Designing a minibinder for a hemerythrin-like protein

The target is a hemerythrin-like domain-containing protein from Sphingomonas.

Target sequence: MEITKALHTDHQELKKLIRAVNKSEDGAERERLFTQFAELLVKHSRAEEKVVYDALIKTGEEEEEEAGYEGYTEHGLADSLLAQLKGGADPMSPEWSAQAKVMMEILEHHIKEEEDEVFSQVKEDFDTTERKDMGDAFEAQKEKVKA

Starting binder sequence: SRARRIRRQMKALKRYLSDVLQSMLQEVVDFDGDDDEDFEKLLRETSREVAYLKRVANILAAKILAQ

Computed backbone of the complex, before any changes:
């Protein structure tokens, strides 16, 4: 599977999961969905950094380096949000609910900008064979990451 | 270089936080109900969201500066 399609597939699942967390009014369901979301997010983020962002940074081009470091920064914010949600005791509390809503907003903003800008850069910098190889590497790296 | 990386990370964090904060505050601006209790609830929810975003942003900014 080509890298932009592999990323988009994960992006659709991540959005689906966090939206379901926010929509649910049942604490056990929120916890179950959040657990699935957190696992996919960590695996996706680490693999994307290693396969996509590092590759963009290695081009040495200003625009690509900016995109790679912006991606890492946005993942850092998402990682910090995720850690605080994991530490929460009550998924139905007002505090947890606010955190989950912010996580959804952060993630949806990140995905939109990435699909609008980063995908174009990847298609410009890497040919079809390279992008297929990146897709394979991305899926393999996700399997290695412990969430 | 380290300096260039830090500057780019700070630029990204600044832009990203501004966009997310604007979205949160816009919900208050767009409130179109006439029930004072509903509006007060929105204000409390928004206040929690802003406070949470601020705490997380401070943690990340400190990490970037300590590189």
């Amino acid at each position: 599977m080509e890298i932009t399609k592999a990323l988009h597939t994960d992006h659709q699942e991540l959005k689906k999961l966090i939206r379901a967390v926010n929509k649910s009014e049942d604490g056990a369901e929120r916890e179950r969905l959040f657990t699935q979301f957190a696992e996919l997010l960590v695996k996706h983020s680490r693999a994307e950094e290693k396969v996509v962002y590092d590759a963009l940074i290695k081009t040495g081009e200003e625009e690509e380096e900016e995109a790679g470091y912006e991606g890492y920064t946005e993942h850092g914010l998402a990682d910090s949000l995720l850690a605080q949600l994991k530490g929460g005791a009550d998924p139905m509390s007002p505090e947890w609910s606010a955190q989950a809503k912010v996580m959804m907003e952060i993630l949806e903003h990140h995905i939109k900008e990435e699909e609008d800008e980063v995908f174009s850069q990847v298609k410009e910098d890497f040919d079809t064979t390279e992008r297929k190889d990146m897709g394979d590497a991305f899926e393999a790296q996700k399997e290695k990451v412990k969430a | 270089s380290r300096a260039r990386r830090i500057r780019r990370q700070m630029k990204a964090l600044k832009r990203y936080l501004s966009d997310v904060l604007q979205s949160m505050l816009q919900e208050v601006v767009d409130f179109d109900g006439d029930d004072d209790e509903d509006f007060e609830k929105l204000l409390r929810e928004t206040s929690r969201e802003v406070a949470y975003l601020k705490r997380v942003a401070n943690i990340l900014a400190a990490k970037i500066l300590a590189q």

Every structure and binding outcome here is a computer prediction, not a measurement.

Problem 1. The binder's D19, on helix 1, hydrogen-bonds to target H109 and sits near the like-charged E113. Does D19→E weaken the predicted hold?

Solution. No, it is about the same. E19 loses the H109 contact, which seems dispensable, and remains near target E113. The starting design stays the parent sequence, which only an improvement replaces.

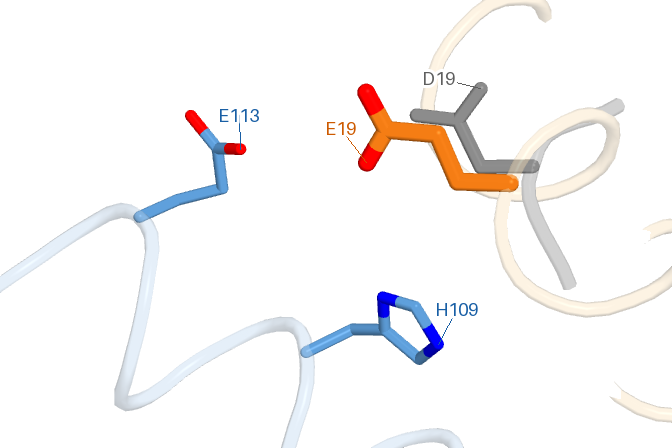
D19→E beside target H109 and E113, with the old side chain gray, the new one orange and target residues blue. Here and below, any dashes link polar atoms that lie close in one sampled model; the text counts only contacts that most of the models share.

Problem 2. Binder Y16, on helix 1, lies against target E74, L77, I106, H109 and H110 and hydrogen-bonds to the I106 backbone. Is binding better or worse after Y16→H?

Solution. Better, by prediction, and the mutation is kept. H16 touches target E74 and L77 and hydrogen-bonds to H109. A smaller polar side chain may fit this partly polar site more comfortably.

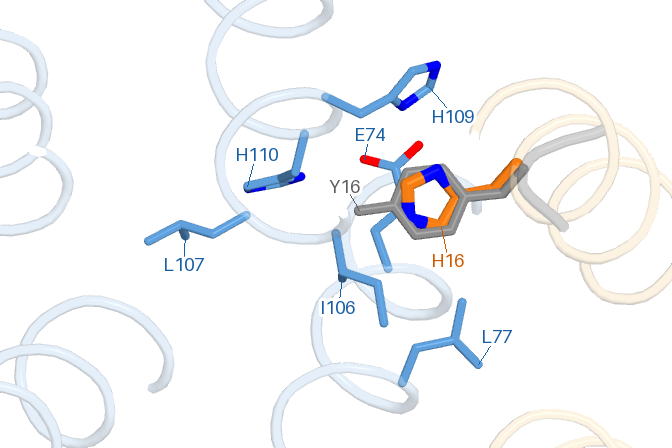
Y16→H among target E74, L77, I106, H109 and H110.

Problem 3. Binder A57, on helix 2, only grazes target L77. What does A57→R do to affinity?

Solution. It sharply reduces predicted affinity, so A57 stays. The variant cannot be placed reliably on the target, leaving its contacts unknown. There is probably no room here for a long, charged side chain.

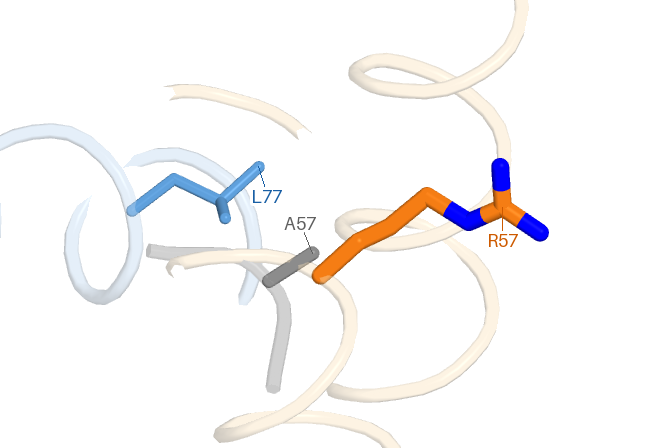
A57→R near target L77, with the variant laid onto the parent's pose.

Problem 4. Binder R8, on helix 1, forms a salt bridge with target E65. Can I order R8→I without losing binding?

Solution. Yes, binding is expected to improve, and I8 joins the parent sequence. It rests against target E66 and Y69, where nonpolar contact with the tyrosine ring may be worth more than an exposed salt bridge.

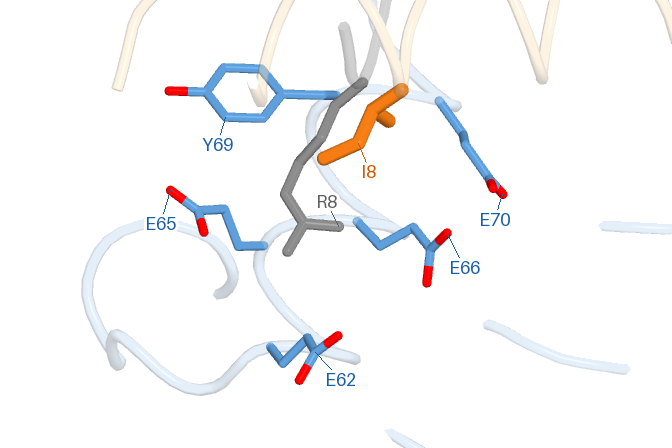
R8→I beside target E65, E66 and Y69.

Problem 5. Binder L60, on helix 2, contacts target T73, G76 and L77. Does L60→E loosen the binder's grip?

Solution. No, the modelled grip becomes much firmer, and E60 is carried forward. It touches target G76 and L77 but not T73, while binder K63 gains a hydrogen bond to target S80. This spot may prefer a polar side chain to a greasy one.

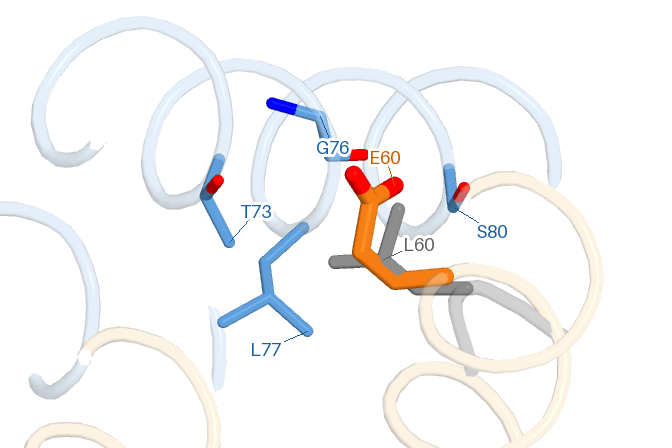
L60→E beside target T73, G76, L77 and S80.

Problem 6. Binder E49, on helix 2, touches target A98 and V102, pairs with K101 and lies near the acidic E105. Would E49→R bind better or worse?

Solution. Neither: predicted binding is similar, and E49 stays. R49 keeps the same neighbors but pairs with target E105 and faces the like-charged K101, so the trade plausibly cancels out.

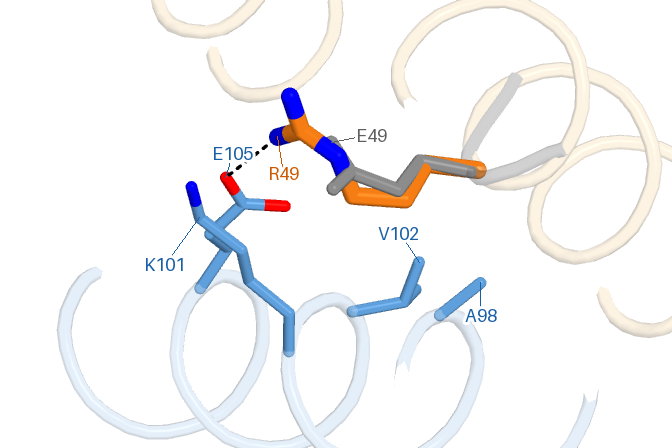
E49→R among target A98, K101, V102 and E105.

Problem 7. Binder Q9, on helix 1, scarcely reaches target Y69 and T73. How does Q9→M affect affinity?

Solution. It leaves computed affinity about level, so Q9 remains. Methionine is just as peripheral, and a new contact between binder L13 and target T73 brings no evident benefit.

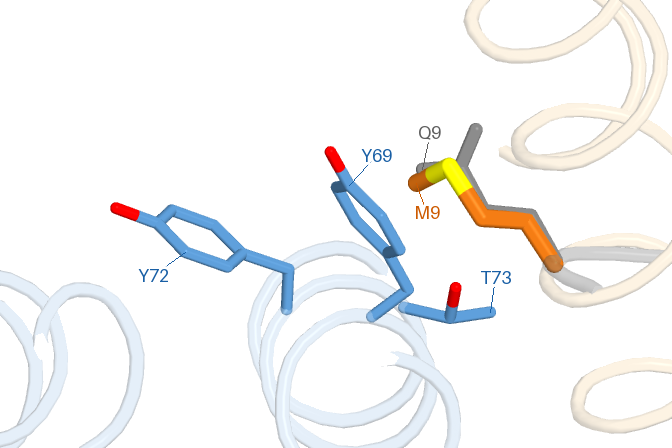
Q9→M near target Y69, Y72 and T73.

Problem 8. Binder I64, on helix 2, just brushes target T73. Can I make I64→M without sacrificing binding?

Solution. No, predicted binding drops, and I64 stays. M64 also makes little contact, so the cause is unclear. Elsewhere, binder L17 and K63 lose touch with target L77 and S80, while binder I59 meets S80, perhaps reflecting a small shift.

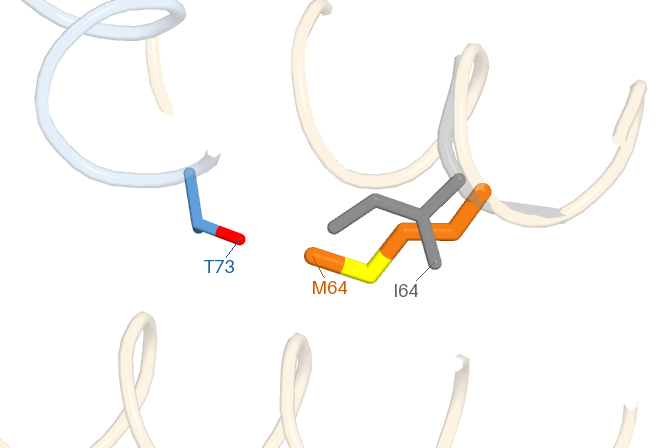
I64→M near target T73.

Problem 9. Binder E60 rests on target G76 and L77. Does E60→Y reduce the hold?

Solution. Yes, the predicted hold is greatly reduced, and E60 stays. Y60 adds contact with target T73, as leucine did, and binder K63 loses its bond to target S80. The ring is probably too bulky or nonpolar for this spot.

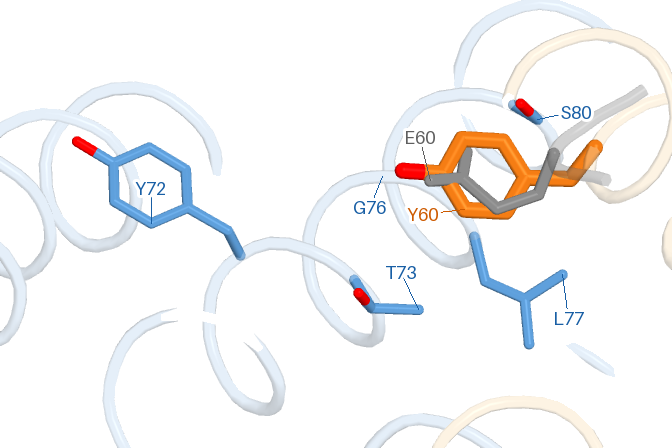
E60→Y beside target Y72, T73, G76, L77 and S80.

Problem 10. The mutation E60→F replaces the same glutamate over target G76 and L77. Is binding better or worse?

Solution. Far worse, by prediction, so the parent sequence stands. F60 also reaches target T73. Both rings fare badly, which suggests that tyrosine's hydroxyl is not the cause.

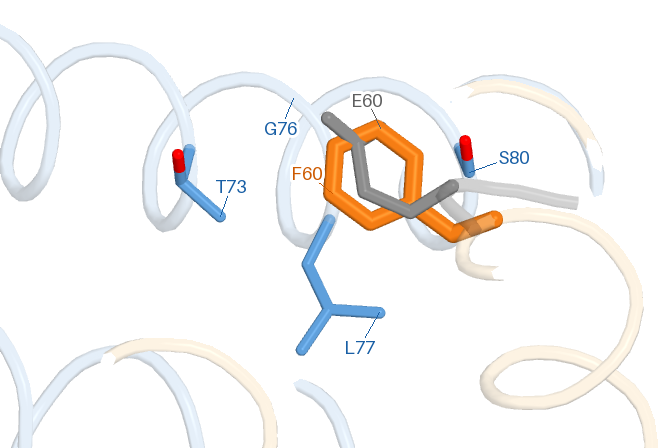
E60→F beside target T73, G76, L77 and S80.

Problem 11. E60→M puts a flexible, nonpolar chain where glutamate meets target G76 and L77. What happens to affinity?

Solution. Predicted affinity falls, though less than with those rings, and E60 stays. M60 adds target T73, while binder L53 and V56 lose contact with target V102 and S80. Flexibility may soften the cost of a greasy residue here.

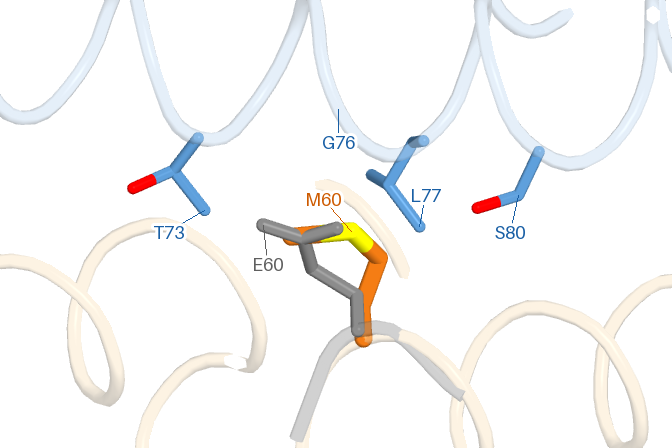
E60→M beside target T73, G76, L77 and S80.

Problem 12. E60→N swaps the acid at target G76 and L77 for a shorter, neutral amide. Can I order it without losing binding?

Solution. Yes, binding is expected to hold steady, though E60 is retained. N60 keeps both contacts and hydrogen-bonds to target S80 in place of binder K63. Negative charge appears unnecessary at this position.

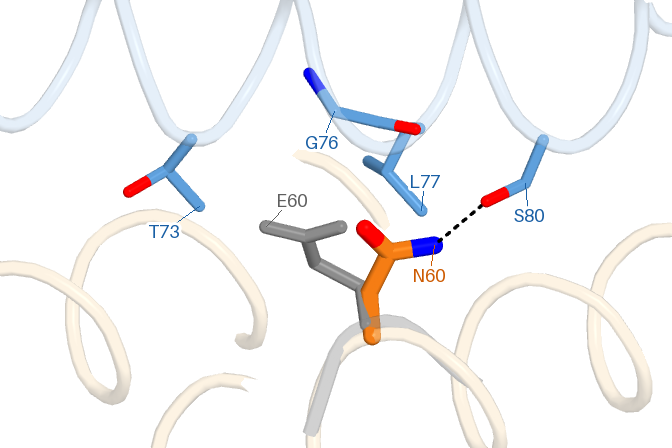
E60→N beside target T73, G76, L77 and S80.

Problem 13. Binder Y52, on helix 2, lies against target E95, A98 and Q99. Does Y52→V weaken the hold?

Solution. No, the predicted hold is firmer, and V52 enters the parent sequence. It contacts target A98, Q99 and V102. Binder R55 gains a salt bridge to target E95 and binder S23 a hydrogen bond to target H109, while binder M24 loses contacts. Compact valine may suit the nonpolar patch and let the helices settle differently.

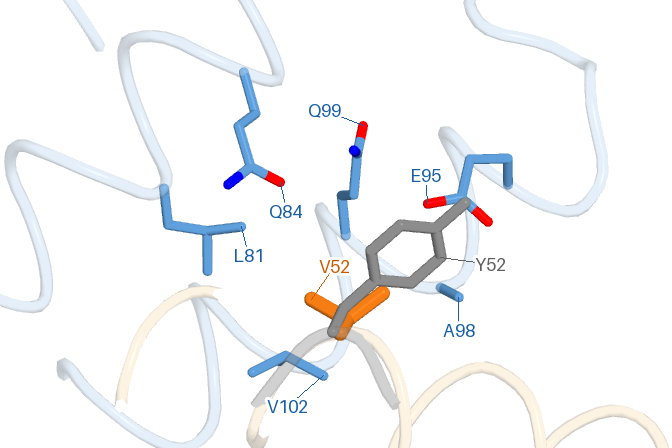
Y52→V among target L81, Q84, E95, A98, Q99 and V102.

Problem 14. At this step, binder E60 rests only on target G76. Would E60→S bind better or worse?

Solution. Neither, by prediction, and E60 stays. Serine hardly reaches the target, and binder K63 loses its bond to target S80. Neither that bond nor close packing here seems essential.

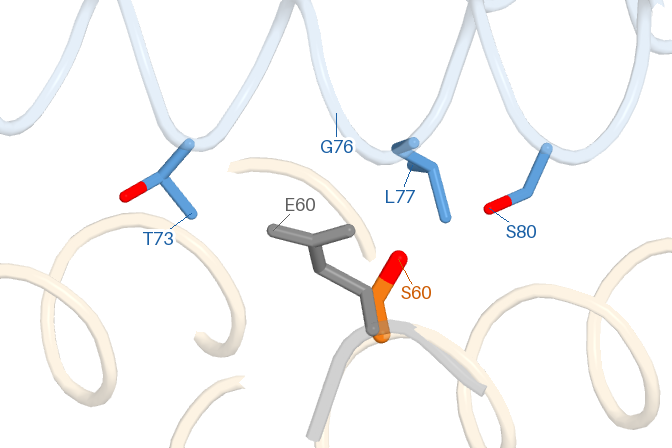
E60→S near target T73, G76, L77 and S80.

Problem 15. Binder E27, on helix 1, forms a salt bridge with target K101 near the like-charged E105. What does E27→Y do to affinity?

Solution. Modelled affinity barely moves, so E27 remains. Y27 leans on target K101 and hydrogen-bonds to E105, which may make up for the lost bridge.

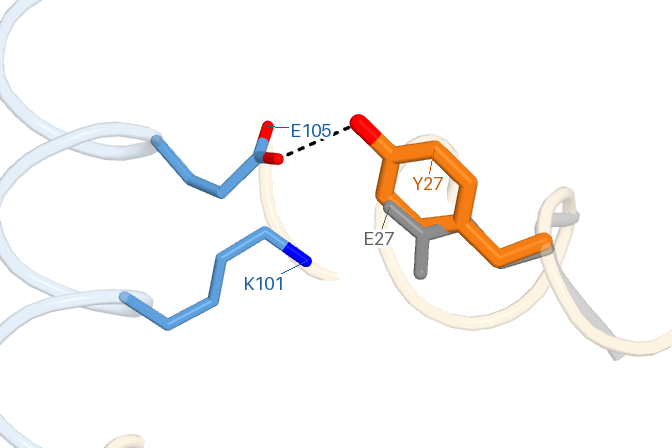
E27→Y beside target K101 and E105.

Problem 16. Binder R55, on helix 2, hydrogen-bonds to target Q84 and pairs with E95. Can I make R55→N and keep binding?

Solution. Yes, predicted binding holds steady, and the parent sequence is unchanged. N55 keeps the bond to target Q84 but gives up the salt bridge, which apparently contributes little.

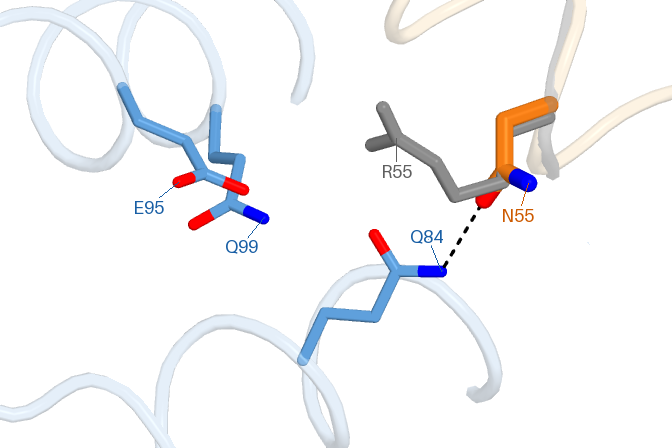
R55→N beside target Q84, E95 and Q99.

Problem 17. Binder H16 now touches target E74, I106, H109 and H110 and hydrogen-bonds to the I106 backbone. Does H16→Q loosen the grip?

Solution. No, the computed grip is much the same, and H16 stays. Q16 contacts target E74, L77 and H109 without the backbone bond. This fits the idea that a polar residue smaller than tyrosine matters more than any one bond.

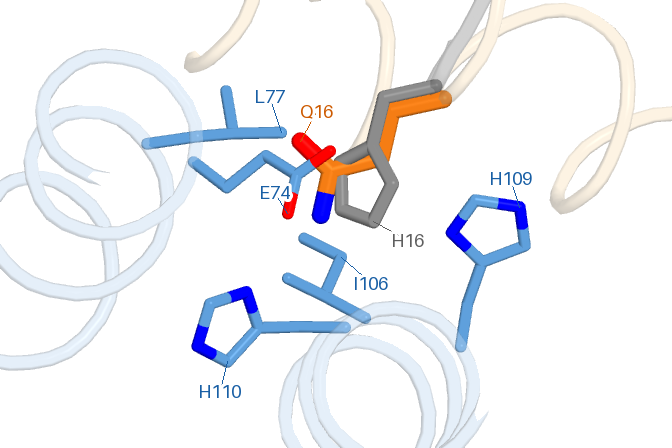
H16→Q among target E74, L77, I106, H109 and H110.

Problem 18. E60→W places a double ring where glutamate touches target G76. Is binding better or worse?

Solution. Worse, by prediction, so E60 stays. W60 still touches G76, while hydrogen bonds rearrange around target H109 and binder K63 loses its bond to target S80. Nonpolar bulk again seems unwelcome, although size alone cannot explain why tyrosine and phenylalanine cost more in their parent sequence.

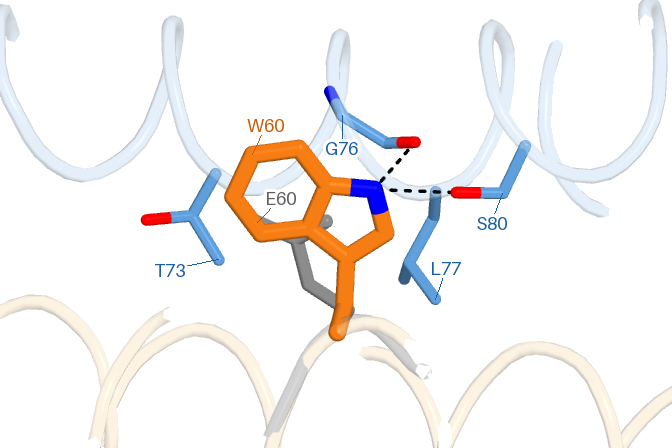
E60→W beside target T73, G76, L77 and S80.

Problem 19. Binder S23, on helix 1, hydrogen-bonds to target H109. How does S23→R change affinity?

Solution. Predicted affinity is about the same, and S23 remains. R23 forms a salt bridge with target E105 while binder H16 picks up a bond to target H109, probably an even exchange.

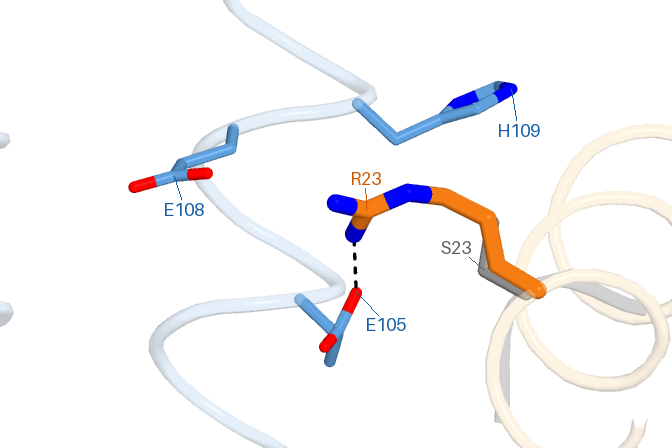
S23→R beside target E105, E108 and H109.

The best design overall carries R8→I/Y16→H/Y52→V/L60→E and is predicted to bind far better than the start.

Final sequence: SRARRIRIQMKALKRHLSDVLQSMLQEVVDFDGDDDEDFEKLLRETSREVAVLKRVANIEAAKILAQ

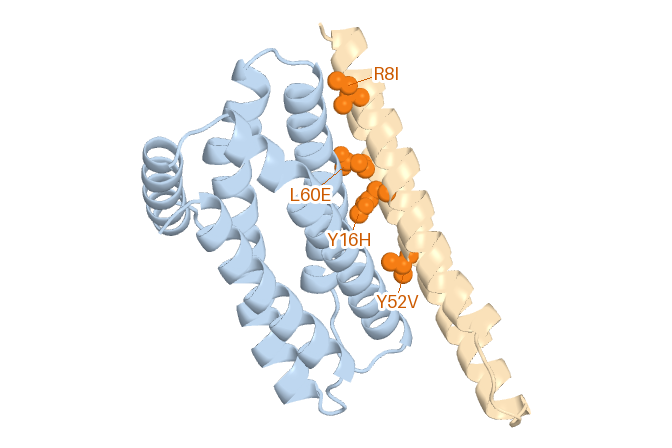
The final complex, with the target pale blue, the binder pale orange and the side chains that differ from the start as orange spheres.

The predictions favor compact nonpolar side chains at two binder positions: isoleucine at 8, against target Y69, and valine at 52, against target A98 and V102. At binder position 16, facing target E74 and H109, they favor a medium-sized polar residue such as histidine or glutamine. The largest gain comes at position 60, over target G76, where glutamate, asparagine and serine fare alike.

In the modelled interface, binder L13, L17, V20, L53 and V56 also cover the nonpolar strip around target L77, V102 and I106, and binder R15 pairs with target E70 and E113, though no step tests these residues. Binder positions 9, 19, 23, 27, 49 and 55 each tolerate the one substitution tried, so trading salt bridges there appears to offer little. The predictions argue against leucine, methionine or aromatic residues at 60, arginine in place of the small alanine at 57, and methionine at 64.